# Nanobody variants against a Clostridium molybdenum cofactor synthesis domain-containing protein

Target, a molybdenum cofactor synthesis domain-containing protein from Clostridium: MITAGIITVNDKGYKEEDDYRGRIIKRYLENRGYQILKYKILKSNQVDLENEMKYMSDELKVNLILTTGGIACRPTDIVPEATKNVIMKEVSGIAEGIRYYNLQRSKNVMLSRGVSGIRGETLIVNLPENPKYLISSLDFALETIEYGVEMVINKIKDCVI

Starting nanobody, numbered sequentially along its chain: QVQLVESGGGVVQPGRSLRLSCAASGFTISNKLMGWYRQAPGKQRELVASIIIIVDLPNYADSVKGRFTISRDNSKNTMYLQMNSLKPEDTAVYYCAKLDWGPSGIIVEYWGQGTQVTVSS

This is the structural model for those sequences.
């Protein structure tokens, strides 16, 4: 059973019941049989975000962390920097694929700075803030993300890439 | 041309049920954010329920949770609002809406014409 954590970065103080972004991720993951071990809404504080990712990876030992929000160019958009600080291996193809896919729908995707990488046995992927692009990102990438998790936890015996 | 046509309103006694329909034309609802609003006499329009159609994810105003259910039939390009245990305070004109995400939350792109629901004894 694959376990996951969800992090929504939002400065508006939403409660979970009002957090459309995190609820979309939760629905996608539950529909694929993931067990959600923690769902956290955080403000744009880099140290708090890094500590939460470390907690989910090191203590809860989730296999996947999906984040939403904080990946553009606003002064408060610090999620890529926090993610880079906690991963040991970058898996840039996931983030690049998501940007390439969404770029076909809006040139403003050029301003997206999301990253993806590995901490221990946890794959961490930054997703867009806007629910339209969050949905398209999950539709496009979640199957490949799942295969990546299986590689990270050493379930893939013969690599096909 | 985008059109939203509501139906199913009427006059009912408290505790009864009604089912509203919203037939959409000019676009396909299957990948949209859709919703129901209502406007009581002398009040502002308020969101009653919304649904992110592609993941079947509803959201409800506190005043209707547990009593109202939003749903859809993509093959008929139609959204529904099942309204159970109706109360006099549910009396309003109900509007179907095509929604989108704006900078500060949900925005309304298109309104329907509305259907009257009256709950009285």
């Amino acid at each position: 059973m694959i376990t996951a954590g969800i992090i929504t970065v939002n400065d508006k103080g939403y409660k979970e019941e009002d957090d459309y972004r995190g609820r979309i991720i939760k629905r996608y993951l539950e529909n694929r049989g993931y067990q959600i071990l923690k769902y956290k809404i955080l403000k744009s504080n880099q140290v708090d975000l890094e500590n939460e990712m470390k907690y989910m990876s090191d203590e809860l030992k989730v296999n996947l962390i999906l984040t939403t929000g904080g990946i553009a160019c606003r002064p408060t958009d610090i999620v890529p920097e926090a993610t880079k600080n906690v991963i040991m291996k970058e898996v840039s193809g996931i983030a690049e694929g998501i940007r390439y896919y969404n770029l076909q729908r809006s040139k403003n995707v050029m301003l997206s700075r999301g990253v993806s990488g590995i901490r221990g046995e946890t794959l961490i992927v930054n997703l867009p803030e806007n629910p339209k692009y969050l949905i398209s990102s999950l539709d496009f990438a979640l199957e490949t993300i799942e295969y990546g998790v299986e590689m990270v936890i050493n379930k893939i015996k013969d690599c096909v890439i | 041309q985008v059109q939203l046509v509501e139906s199913g309103g009427g006059v009912v006694q408290p505790g009864r049920s009604l089912r509203l329909s919203c037939a959409a034309s000019g676009f396909t609802i299957s990948n949209k954010l859709m919703g129901w609003y209502r406007q009581a006499p002398g009040k502002q329009r308020e969101l009653v329920a919304s649904i992110i159609i592609i993941v079947d994810l509803p959201n409800y105003a506190d005043s209707v949770k547990g009593r109202f259910t939003i749903s859809r039939d993509n093959s008929k390009n139609t959204m529904y609002l099942q309204m159970n245990s109706l109360k006099p305070e549910d009396t309003a004109v109900y509007y179907c809406a095509k929604l989108d995400w704006g900078p500060s939350g949900i925005i309304v792109e298109y309104w329907g014409q509305g259907t009257q629901v009256t709950v009285s004894s």

All structures and outcomes here are computed predictions, and none has been confirmed by experiment.

## CDR2 and CDR3 against the target's helices

What does V55->F do in the binder's CDR2, where valine rests against target R27 and Y28 and its backbone hydrogen-bonds to R27? Predicted binding is about the same, so the starting design remains the incumbent, the best so far and the basis of the next variant. F55 keeps those contacts, and binder G102 gains a backbone hydrogen bond to target N130. The site seems to accept a ring without rewarding it.

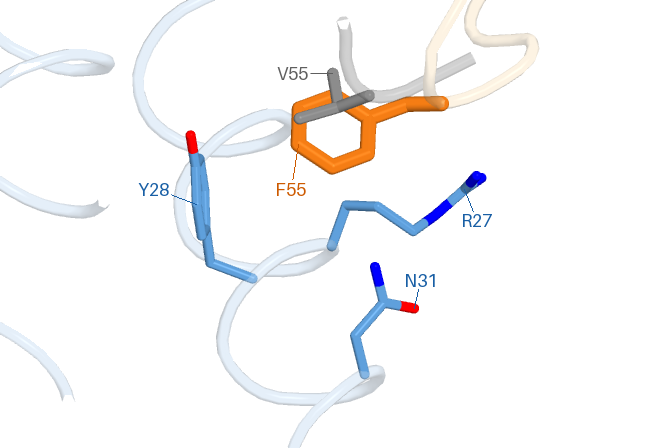
V55->F, with the old side chain in gray, the new one in orange, and target R27, Y28 and N31 in blue. Here and below, any dashes link polar atoms that lie close in one sampled model; only those that persist from model to model count as bonds in the text.

Binder L57 lies against target R23 and I24, while W101 in CDR3 touches target P131. How does the pair L57->I and W101->Y fare? The modelled interaction gets weaker, and the variant cannot be placed reliably. Both swaps keep the general chemistry but alter shape, so a poorer fit at either site could be responsible.

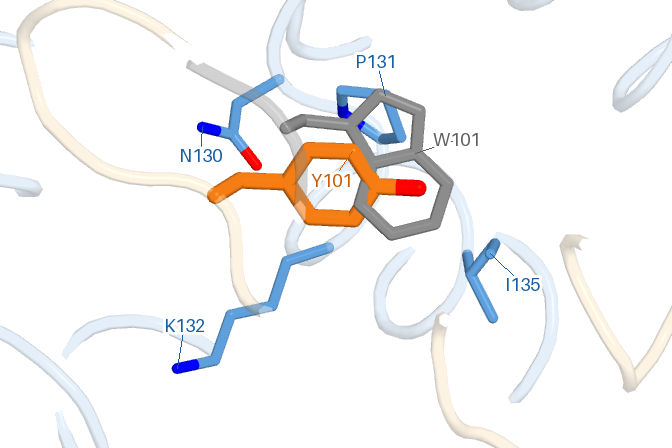
W101->Y beside target N130, P131, K132 and I135.

What if the same contacts, with target R23, I24 and P131, are handed to threonine and proline through L57->T and W101->P? Predicted binding is much weaker, with no trustworthy arrangement of the complex. Threonine offers less nonpolar surface, and proline removes the aromatic rings while constraining the backbone. Either change could plausibly hurt.

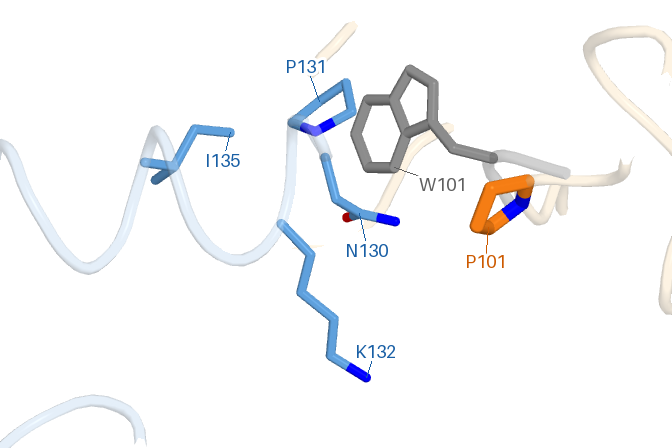
W101->P with target N130, P131, K132 and I135.

Binder I54 touches target I135, and L57 meets target R23 and I24. What comes of I54->L together with L57->G? The pair is predicted to destabilize the complex greatly, leaving the binder's position uncertain. Glycine removes a side chain and loosens the backbone, which makes it a reasonable suspect, but its effect cannot be separated from that of L54.

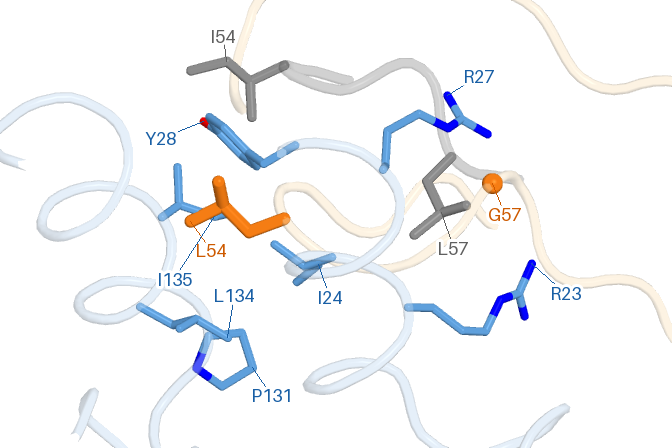
I54->L and L57->G among target R23, I24, R27, Y28 and I135.

How does W101->F fare alone, putting a different aromatic where tryptophan meets target P131? By the model, this variant is less likely to bind. F101 still touches P131 and also reaches target K132, so the contacts do not explain the loss. Perhaps tryptophan's broader rings cover this surface better.

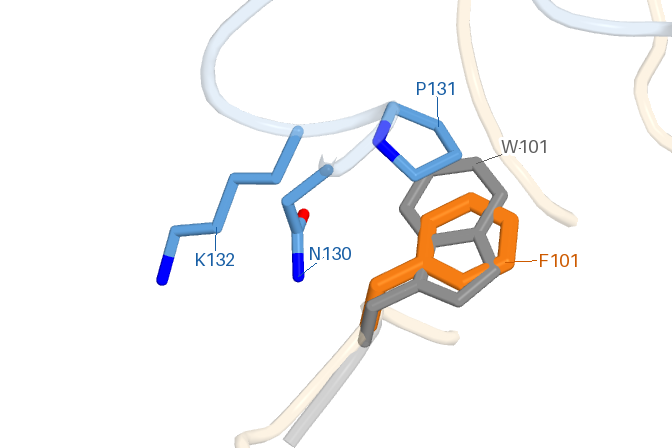
W101->F next to target N130, P131 and K132.

## CDR2 beside target Y20 and R23

Binder N59 leans on target Y20 and hydrogen-bonds to it. What follows from N59->V? The modelled interaction is essentially unchanged, and the incumbent keeps its asparagine. V59 has no lasting contact with the target, which suggests that the original hydrogen bond adds little. Polar groups near water often gain little by trading it for a protein partner.

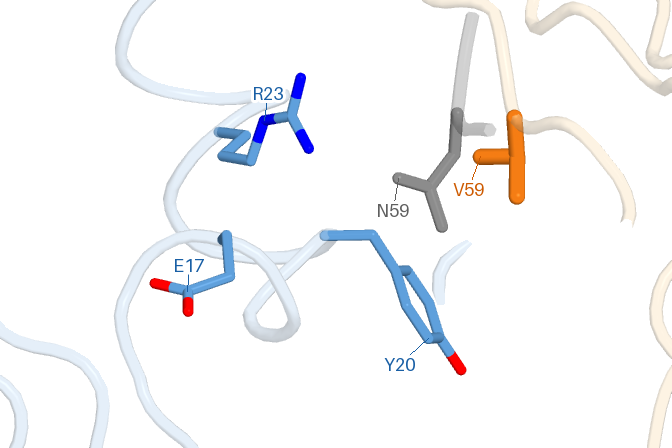
N59->V near target E17, Y20 and R23.

What happens when L57->E puts a negative charge where leucine touches target R23 and I24? Predicted binding holds about level, and the swap is not kept. E57 forms a salt bridge with R23 and the binder shifts, bringing its own N31 against target I135 and its V55 against R23. These gains may offset the lost leucine contacts.

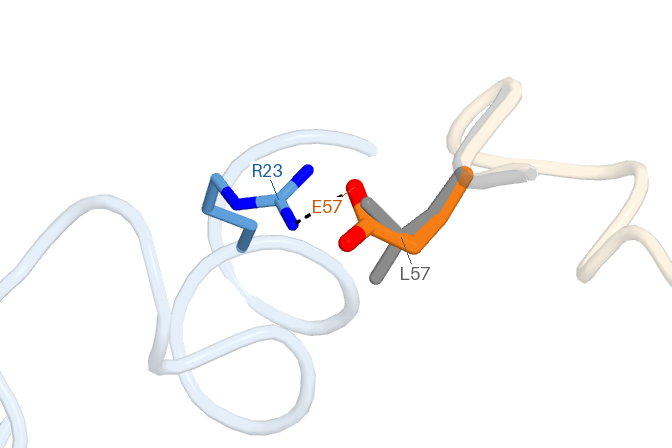
L57->E beside target R23.

## The nonpolar contacts of both loops

Binder I52 sits against target I24, and V55 against target R27 and Y28, with a backbone hydrogen bond to R27. Where do I52->V and V55->Q lead? The modelled interaction gets far weaker, and no dependable binding geometry emerges. Shortening one side chain and making the other polar may both erode nonpolar contact, though their shares are unknown.

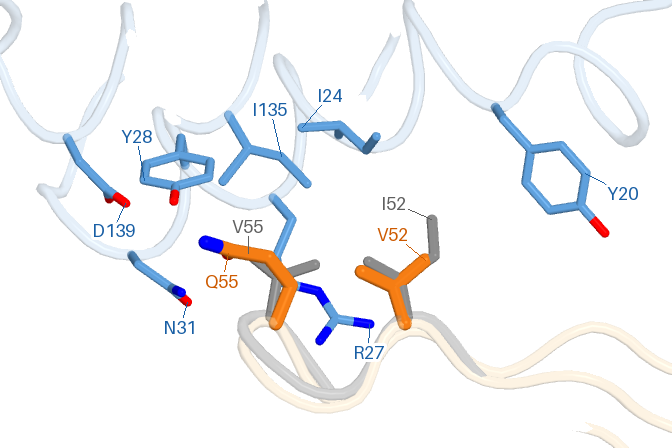
I52->V and V55->Q with target Y20, I24, R27, Y28 and I135.

And W101->K, which puts a flexible, positive chain in place of the rings on target P131? This variant is far less likely to bind, by the model, and its contacts cannot be read with confidence. Lysine lacks a broad, flat face and may also be repelled by target K132. That would fit its costing more than phenylalanine does.

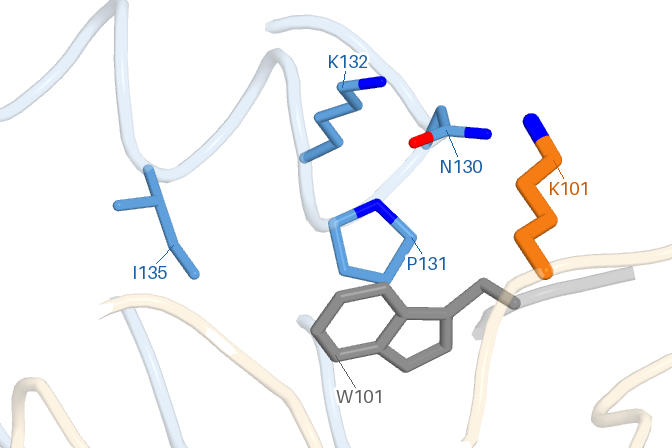
W101->K alongside target N130, P131, K132 and I135.

What does I54->H do, bringing a polar ring to the position that touches target I135? Predicted binding is stronger, and this variant becomes the incumbent. H54 hydrogen-bonds to target Y28 and D139 in place of the I135 contact. The likely lesson is that a hydroxyl and a carboxylate lie within reach here, and isoleucine can bond with neither.

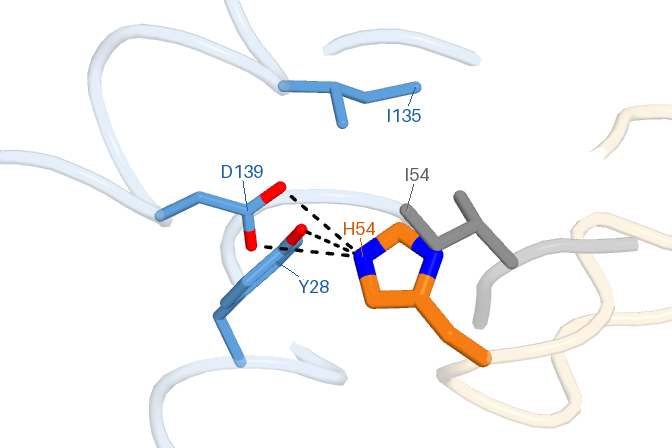
I54->H with target Y28, I135 and D139.

## Along CDR2

With H54 carried forward, binder N59 now hydrogen-bonds to target R23. How does N59->R compare? It makes no real difference to predicted binding and is set aside. R59 rests against target Y20 instead. As with valine earlier, the contacts change while the outcome does not, so this position appears to bear little load.

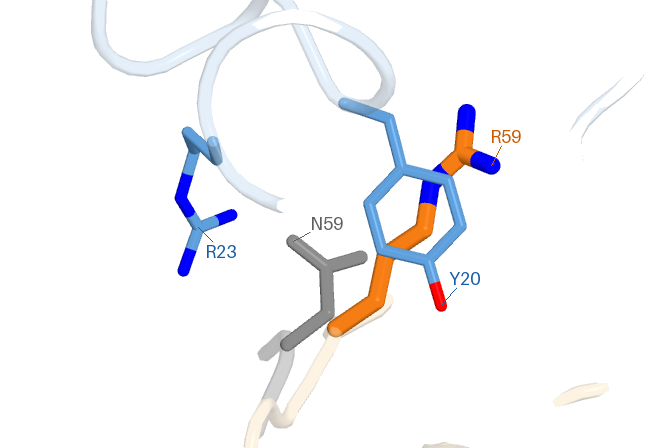
N59->R near target Y20 and R23.

In this incumbent, binder L57 nestles among target Y20, R23, I24 and R27. What is the effect of L57->M? The complex is predicted to be about as stable as before, so leucine stays. Methionine touches the same residues, probably because it is similarly sized and just as suited to nonpolar surfaces, including the carbon stems of arginines.

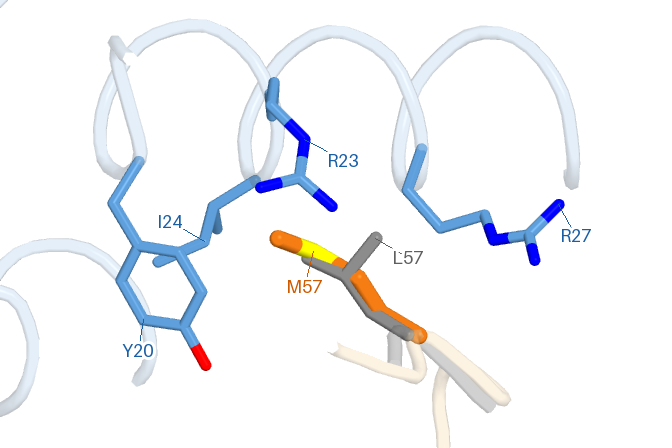
L57->M among target Y20, R23, I24 and R27.

Binder I53 neighbours H54 but has no consistent contact with the target. What does trimming it through I53->V do? The modelled interaction stays much the same, and so the incumbent stands. V53 does not engage the target either, so the missing carbon presumably matters little to the interface.

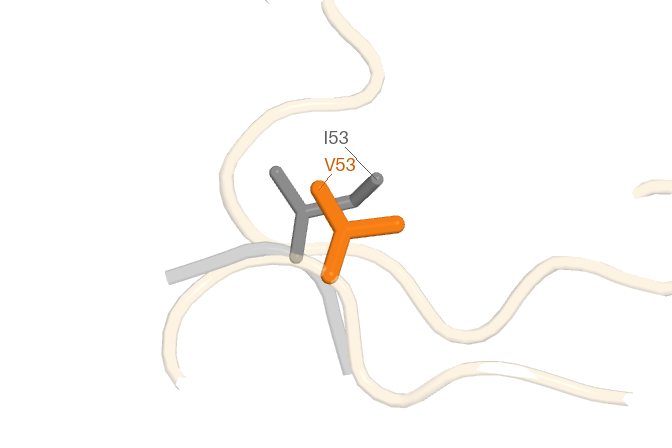
I53->V, with no target residue close enough to be drawn.

What about L57->R, a long, positive side chain where leucine meets target Y20, R23, I24 and R27? The swap is predicted to destabilize the complex severely, and the binder finds no convincing placement. Repulsion from R23 and R27 is a likely cause, perhaps with crowding. Glutamate is tolerated here in the starting design, which suggests that the sign of the charge matters.

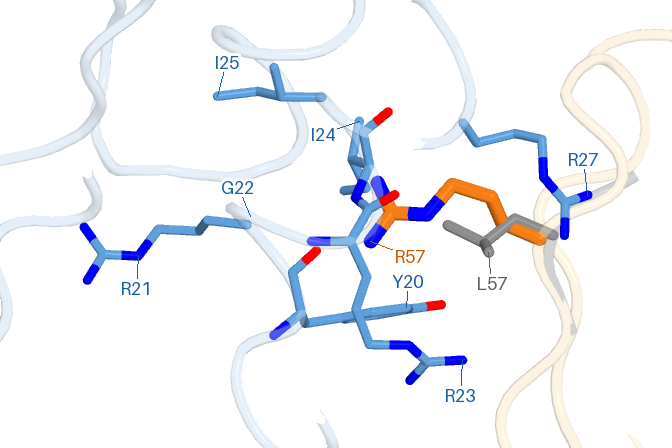
L57->R amid target Y20, R23, I24 and R27.

Binder D56 hydrogen-bonds to target R27 through its backbone, next to L57 and its contacts with target Y20, R23, I24 and R27. How do D56->W and L57->F fare together? Predicted binding is about equal, and neither swap is kept. W56 preserves the backbone bond, which needs no particular side chain, and F57 meets leucine's partners. Binder H54 settles against target D139 while binder P58 loses a backbone hydrogen bond to target R23, so gains and losses may cancel.

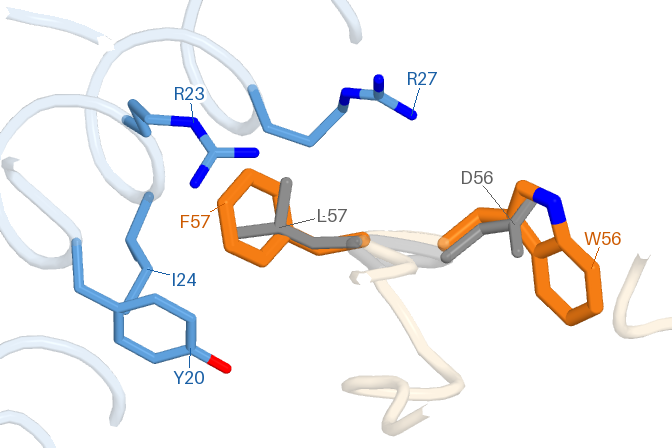
D56->W and L57->F with target Y20, R23, I24 and R27.

Binder I52 touches target Y20 and I24, and H54 hydrogen-bonds to target Y28 and D139. What results from I52->F with H54->K? The modelled interaction gets stronger, and both swaps pass into a new incumbent. F52 lies against target I135, while K54 rests on Y28 and forms a salt bridge with D139. Binder G102 also gains a backbone hydrogen bond to target N130. Lysine's carbon stem and charged tip seem well matched to a ring beside an acid, but neither swap is tested alone, so the credit belongs to the pair.

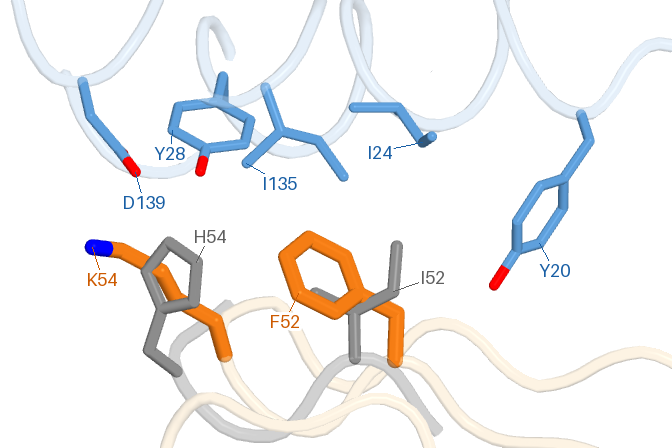
I52->F and H54->K among target Y20, I24, Y28, I135 and D139.

## The whole interface

The best design overall carries I52->F and I54->K relative to the start. Its predicted binding is far stronger than the starting design's, although confidence in the modelled interface is only moderate.

Its sequence: QVQLVESGGGVVQPGRSLRLSCAASGFTISNKLMGWYRQAPGKQRELVASIFIKVDLPNYADSVKGRFTISRDNSKNTMYLQMNSLKPEDTAVYYCAKLDWGPSGIIVEYWGQGTQVTVSS

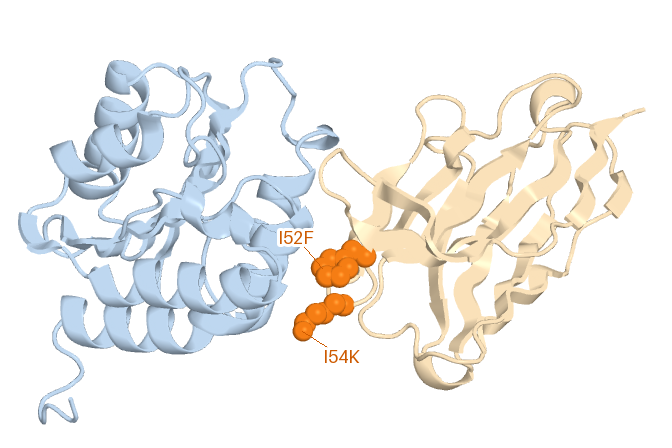
The final complex, with the target in pale blue, the binder in pale orange and the side chains that differ from the start as orange spheres.

What, then, does this target want from a binder? In CDR2, the predictions favor a hydrogen-bonding or positive side chain at position 54 that reaches target Y28 and D139, best of all lysine accompanied by F52 against target I135. Position 55 suits a nonpolar residue, valine or phenylalanine, on target R27 and Y28. Position 57 suits leucine or methionine among target Y20, R23, I24 and R27. The backbone of binder V55, D56 and P58 holds the two target arginines, while the side chains at 53, 56 and 59 appear forgiving.

In CDR3, the predictions favor keeping W101, which in the final design touches target Y20, P131, K132 and I135. On either side, binder D100 forms a salt bridge with K132 and the G102 backbone bonds to target N130.

The clearest things to avoid, by the model, are arginine at binder position 57 and lysine or even phenylalanine at 101. Glycine, threonine or isoleucine at 57, tyrosine or proline at 101, and V52 with Q55 also deserve caution, though that evidence comes only from paired swaps.